# Side-chain changes in a minibinder against a Hyphomicrobiales NUDIX protein

The target was a NUDIX domain-containing protein from Hyphomicrobiales, and the sequence used may represent one domain of it. The site spanned a mixed hydrophobic and charged surface of strands, together with neighbouring loops and helices.

Target sequence: MSSPSPRPRLGVSVVIRRDEMVLLVQRGKPPYLGLWAFPGGGVEYGEALAVAAAREVREETGLTVDIGAVIDHAEILPGHESAGVGGHYVLVVFAARPTGGDLAAGDDAADARWFSAADLRSLEMTRDTNRILADLGMR

The starting binder had 65 residues, with two helices facing the site.

Starting sequence: MSRRRWTREELERRIARLERFEALVERMMNEAQADPEGNEEDLRAYARVAVAVSRMLEEARRELR

All structures and binding effects here are model predictions, and experiments might show otherwise. Changes refer to binder positions, and each trial was compared with the baseline, the best design up to that point.

## Trial 1: R14H + M56R

After R14H + M56R, the binder was predicted to hold the target more loosely than the baseline did. Arg14 in helix 1 had formed a salt bridge with target Asp72, and Met56 in helix 2 had rested on target Val70 and Ile71. The variant could not be placed reliably, but losing a charge pair or putting charge against hydrophobic residues could each be costly.

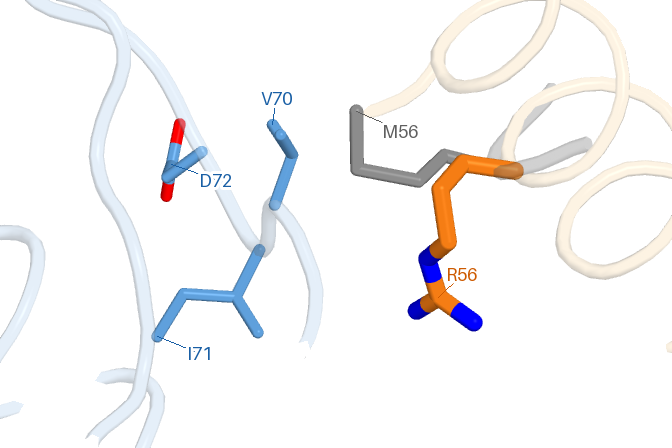
M56R near target Val70, Ile71 and Asp72, overlaid on the earlier pose, with the old side chain gray, the new one orange and target residues blue. Dashes in these pictures mark polar contacts in a single prediction; the description keeps to bonds found in a majority of the models.

## Trial 2: R48E

Model output for R48E indicated greatly improved binding. Arg48 in helix 2 had made no stable contact, and Glu48 only grazed target Leu49. Binder Met56 reached target Asp72, while Leu24 and Glu31 lost contact with target Val90 and Arg7, respectively. The charge reversal may have helped, but these contacts do not explain so large a gain. R48E entered the baseline.

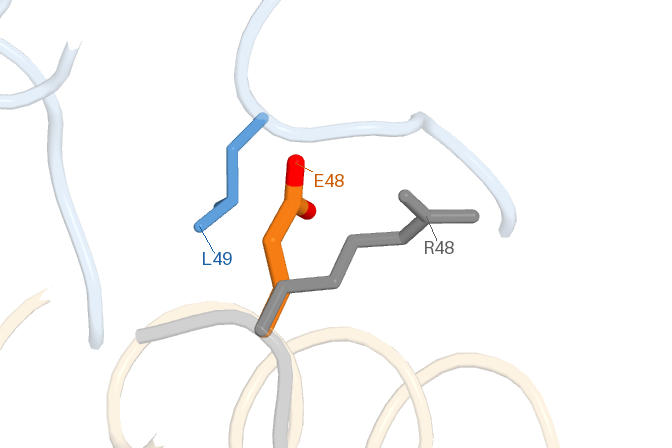
R48E beside target Leu49.

## Trial 3: R4P + R17M + L18P

R4P + R17M + L18P appeared to leave predicted affinity far lower, with no dependable pose. Arg4 in the N-terminal loop had hydrogen-bonded to the backbone of target Ala134. In helix 1, Arg17 had paired with target Asp72 and lain against His73, which Leu18 brushed. Methionine cannot form that salt bridge, and proline at position 18 may have distorted the helix.

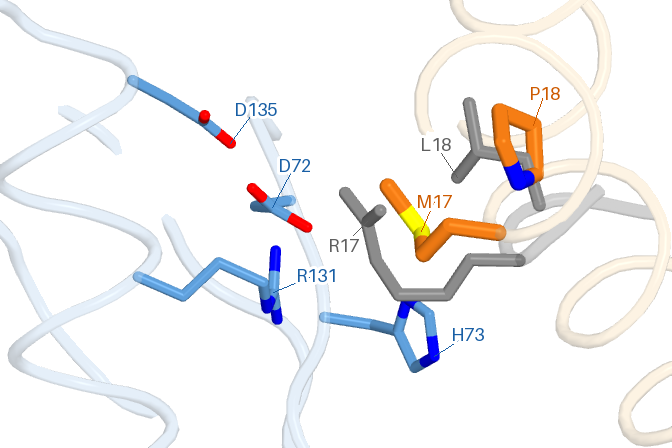
R17M and L18P overlaid on the earlier pose, with target Asp72, His73, Arg131 and Asp135.

## Trial 4: R17I + N39G

With R17I + N39G, the modelled hold on the target was much looser. Ile17 lost the salt bridge to target Asp72 and kept only slight contact with His73. Gly39, between the helices, gave up the packing of Asn39 on target Tyr45. Both losses may have mattered, although the result again suggested a need for arginine at position 17.

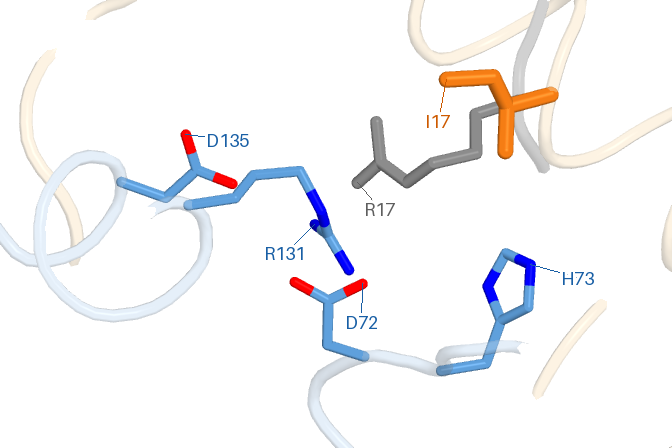
R17I with target Asp72, His73, Arg131 and Asp135.

## Trial 5: E48D + A52L

For E48D + A52L, the model indicated severely impaired binding and gave no trustworthy pose. In helix 2, Glu48 had lain near target Leu49, and Ala52 against target Val70. Aspartate keeps the charge but has less reach and suits helices less well, while leucine may have been too bulky beside Val70.

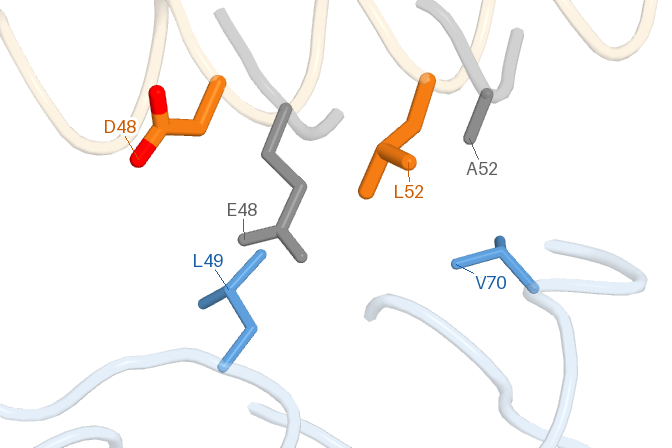
A52L and E48D with target Leu49 and Val70.

## Trial 6: A32V + M56L

A32V + M56L seemed to leave predicted affinity about where it was. Leu56 retained the contacts of methionine with target Val70, Ile71 and Asp72, as expected of a similarly sized hydrophobic residue. Val32 in helix 1 lost only a marginal contact with target Arg7. Neither change was kept.

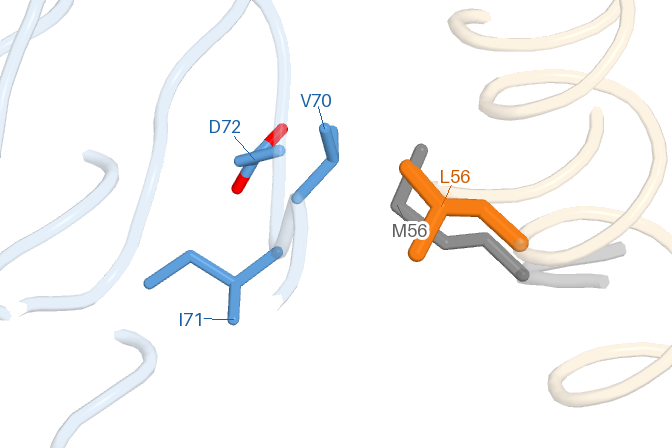
M56L against target Val70, Ile71 and Asp72.

## Trial 7: R4Q + R55W

After R4Q + R55W, the binder was expected to hold on far more loosely. Gln4 lost the backbone hydrogen bond to target Ala134 and the packing on Gly137, and Trp55 in helix 2 lost a light contact with target Val70. Binder Trp6 also lost its hydrogen bond to the backbone of target Asp135, suggesting a less secure N-terminal loop.

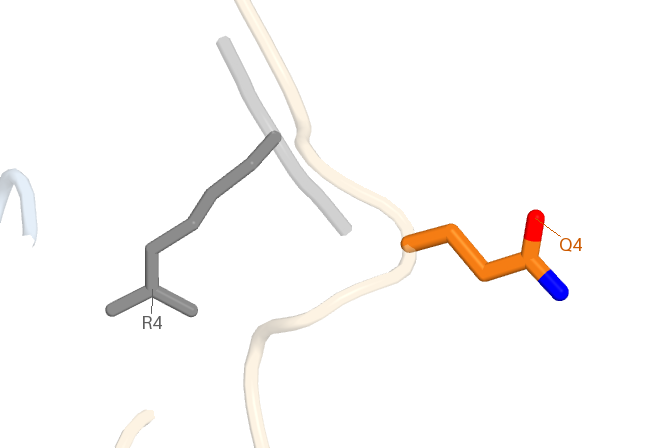
R4Q with the old binder overlaid on the new pose and no target residue near enough to draw.

## Trial 8: S2L + A32I

Model output for S2L + A32I showed improved binding. Ser2 in the N-terminal loop had only brushed target Arg17, whereas Leu2 formed a main-chain hydrogen bond to it. Ile32 packed against target Arg7, which the shorter alanine had scarcely reached. Binder Tyr46 also exchanged packing on target Leu10 for a hydrogen bond to the backbone of Pro8. Either change could have been responsible, and both were carried forward.

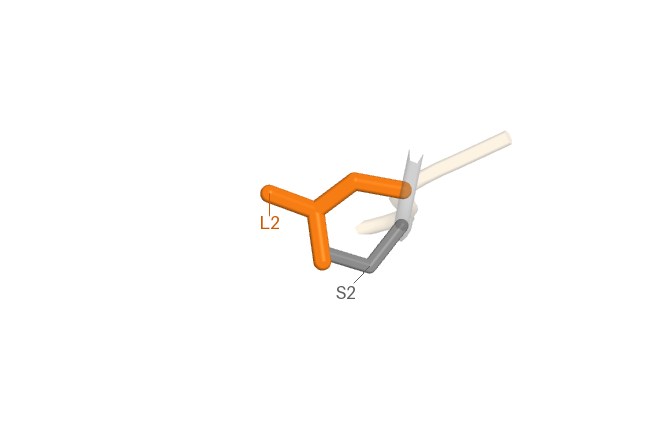
S2L, with no target residue close enough to be shown.

## Trial 9: M1L + R14K + M56L

M1L + R14K + M56L evidently left computed affinity much lower. The N-terminal Met1 had contacted target Val15, Arg17, Ala95 and Leu136, but Leu1 merely grazed Ala95. Lys14 kept its charge yet lost both the salt bridge to target Asp72 and a hydrogen bond to the Ile71 backbone, which may require the broader guanidinium group of arginine. Leu56 still touched target Ile71 and Asp72.

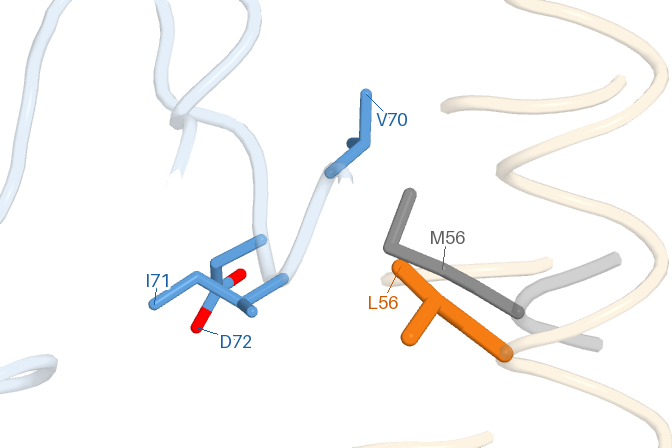
M56L beside target Val70, Ile71 and Asp72.

## Trial 10: F21T + Y46L

With F21T + Y46L, the predicted hold was far looser than that of the baseline. Phe21 in helix 1 had covered target His73 and Val90, whereas Thr21 hydrogen-bonded to His73 but no longer reached Val90. Leu46 in helix 2 packed on target Leu10 but lacked the tyrosine's hydrogen bond to the Pro8 backbone. The new contacts apparently did not compensate.

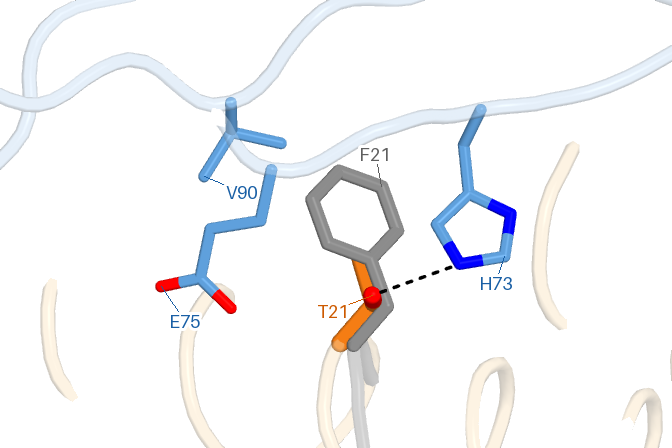
F21T with target His73, Glu75 and Val90.

## Trial 11: M56L

For M56L alone, the model indicated essentially unaltered binding. Leucine stayed on target Val70 and Ile71 and lost contact only with Asp72. Either hydrophobic side chain therefore seemed adequate, implicating M1L, R14K or both in trial 9. The baseline retained Met56.

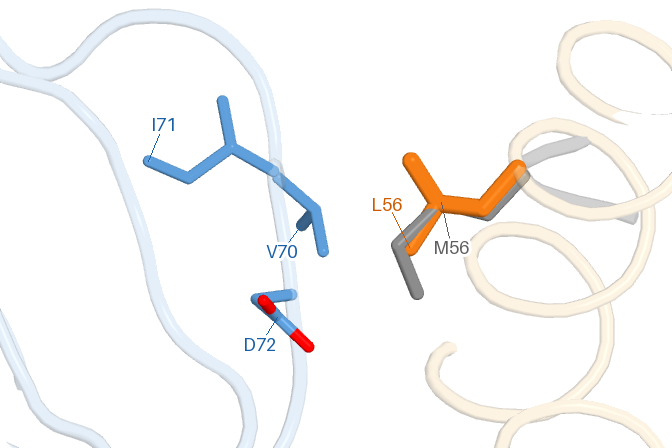
M56L alongside target Val70, Ile71 and Asp72.

## Trial 12: R17W + M28E

R17W + M28E appeared to lower predicted affinity sharply, and the pose was uncertain. Tryptophan could not reproduce the salt bridge from binder Arg17 to target Asp72. Glutamate introduced charge where Met28 in helix 1 had packed on target Arg7 and Pro8. Either loss could account for the result.

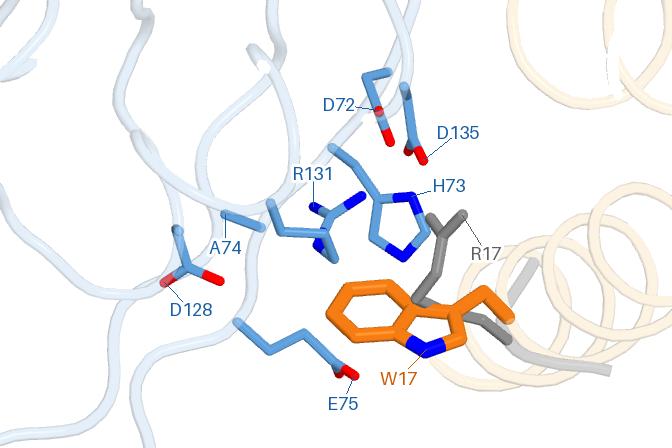
R17W among target residues including Asp72, His73, Glu75, Arg131 and Asp135.

## Trial 13: L2A + W6Y + R14A

After L2A + W6Y + R14A, the binder was predicted to hold on much more loosely and had no reliable pose. Leu2 had hydrogen-bonded to target Arg17, and loop residue Trp6 had packed on target Asp135 and bonded to its backbone. Alanine at position 14 could make neither of the arginine's polar contacts with target Ile71 and Asp72, a plausible but unisolated cause.

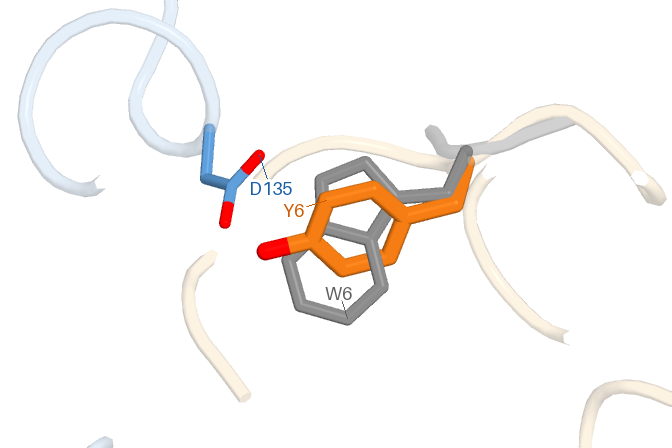
W6Y near target Asp135, overlaid on the earlier pose.

## Trial 14: L24K + D42E

Model output for L24K + D42E pointed to improved binding. Leu24 in helix 1 had skimmed target Pro8, Glu75 and Val90, whereas Lys24 formed a salt bridge with Glu75. In helix 2, Asp42 had lacked a stable partner, and the longer Glu42 paired with target Arg7. Complementary charges at underused positions probably explained the gain, and both changes joined the baseline.

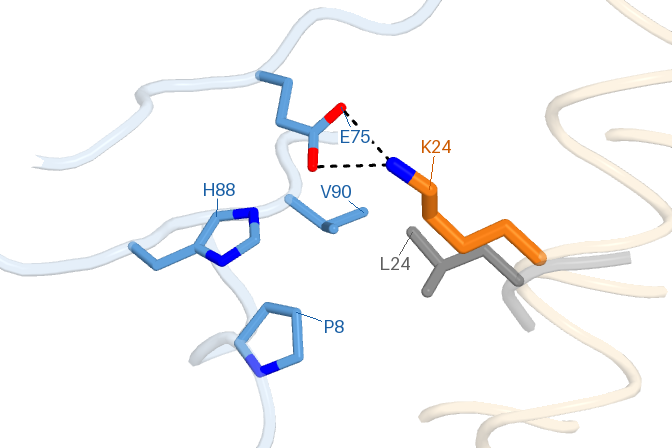
L24K with target Pro8, Glu75, His88 and Val90.

## Trial 15: R3G + L18H + M28W

R3G + L18H + M28W seemed to leave predicted affinity higher. His18 hydrogen-bonded to target His73, which leucine had only brushed. Met28 had rested on target Pro8, while the broad ring of Trp28 also covered Arg7 and Val90. Gly3 lost the arginine's contact with target Leu136, and within the same loop Leu2 moved onto target Ile71 and Arg4 onto target Asp135. All three changes were kept, their separate contributions unresolved.

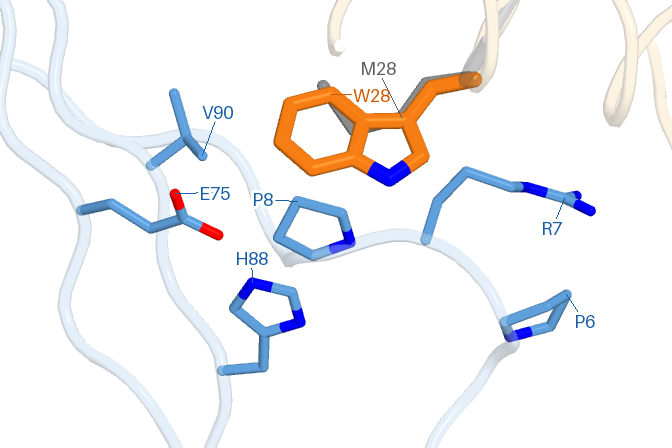
M28W among target residues including Arg7, Pro8 and Val90.

## Trial 16: L2V + R44K + A45I

With L2V + R44K + A45I, the modelled hold was looser. Leu2 had touched target Ile71, Asp135 and Leu136, but the shorter valine reached only Ile71. In helix 2, Lys44 lost the arginine's hydrogen bond to the backbone of target Glu47. Ile45 packed more widely than alanine, on target Leu10, Val43, Ala48 and Leu49, but binder Val49 lost its own contact with Leu10, possibly through crowding.

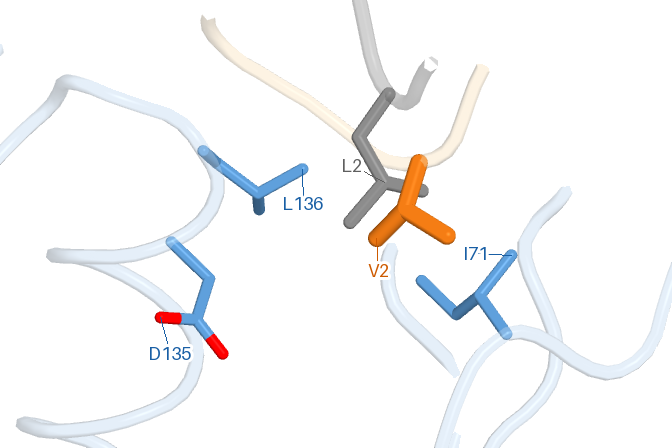
L2V with target Ile71, Asp135 and Leu136.

## Trial 17: E31D + A52P

For E31D + A52P, the model showed little difference in binding. Glu31 in helix 1 had made slight contact with target Arg7, and Asp31 instead touched target Pro4. Pro52 sat on target Val70 as alanine had, suggesting that a compact residue sufficed despite proline's tendency to disturb helices. The baseline was unchanged.

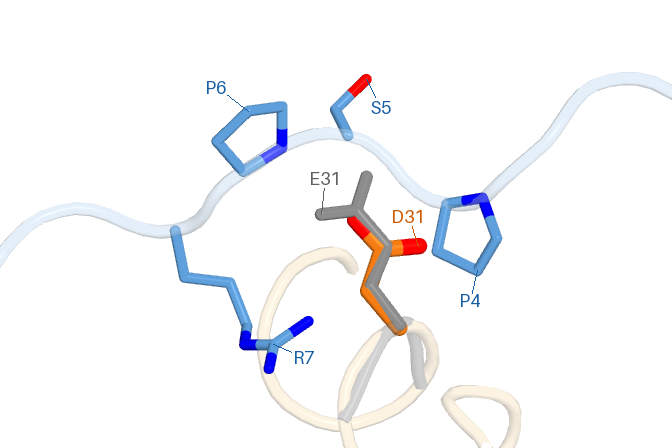
E31D near target Pro4, Ser5, Pro6 and Arg7.

## Trial 18: E41A + E42D

E41A + E42D appeared to leave computed affinity much as it was. Ala41 in helix 2 kept contact with target Tyr45 but lost the glutamate's packing and backbone hydrogen bond at Gly46. Asp42 maintained the salt bridge to target Arg7, so either acid could apparently serve in this background. Neither change was adopted.

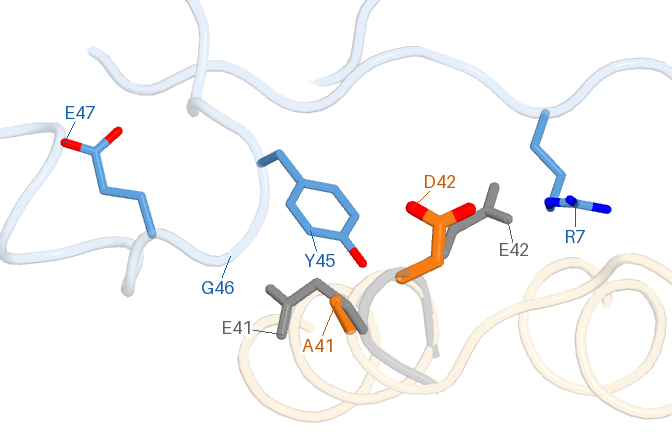
E41A and E42D with target Arg7, Tyr45, Gly46 and Glu47.

## Trial 19: F21L + Y46R

After F21L + Y46R, the binder was predicted to hold on about as tightly as the baseline. Leu21 kept contact with target His73 but not Val90. Arg46, like tyrosine, packed on target Arg7 and Leu10 and hydrogen-bonded to the Pro8 backbone, despite sharing the charge of Arg7. Retaining that bond, or a larger hydrophobic residue at position 21, may explain the contrast with trial 10. The changes were not kept.

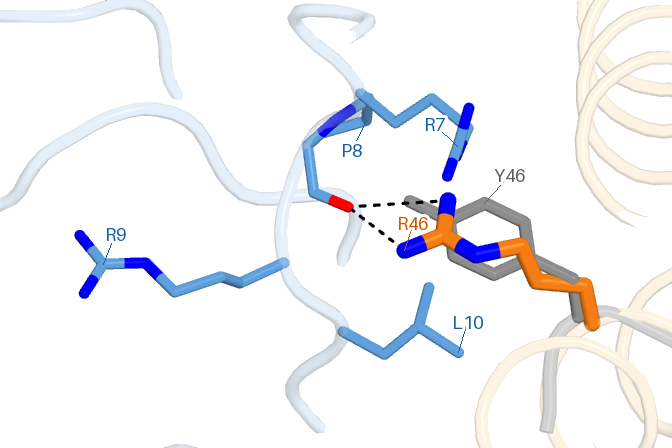
Y46R with target Arg7, Pro8, Arg9 and Leu10.

## Final design and preferences of the target

The best design came from trial 15 and carried S2L + R3G + L18H + L24K + M28W + A32I + D42E + R48E. It had a confidently modelled interface and was predicted to bind far better than the start.

Final sequence: MLGRRWTREELERRIARHERFEAKVERWMNEIQADPEGNEEELRAYAEVAVAVSRMLEEARRELR

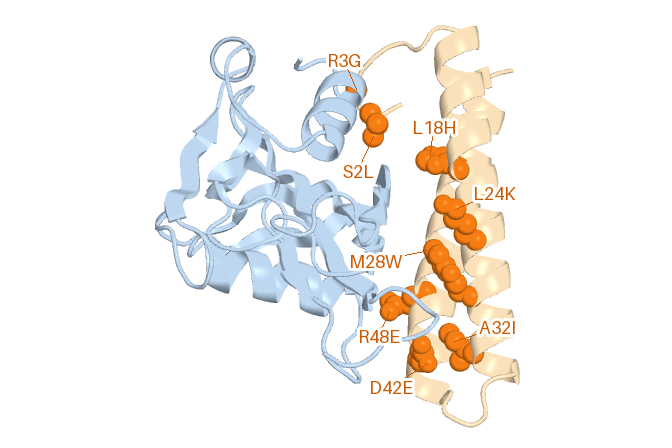
The final complex, with the target pale blue, the binder pale orange and side chains differing from the start as orange spheres.

The predictions favored arginines at binder positions 14 and 17, both paired with target Asp72. Every variant replacing either fared worse, although always alongside other changes. They also favored Lys24 opposite target Glu75, His18 bonding to target His73, and an acid at position 42 opposite target Arg7. Glutamate in place of arginine at position 48 gave the clearest single gain, and in the final model it hydrogen-bonded to the backbone of target Leu49.

For packing, the models favored Trp28 and Ile32 around target Arg7 and Pro8, phenylalanine or leucine at position 21, and a long hydrogen-bond donor at position 46. Target Val70 was suited by a compact residue at position 52 and methionine or leucine at position 56. The N-terminal loop did best with Met1 retained and Leu2, Arg4 and Trp6 around target Asp135.

On the evidence of combined changes, the predictions argued against lysine as a substitute for the contacting arginines, shorter side chains in the N-terminal anchors, proline at position 18, and charge at the packing positions 28 and 56.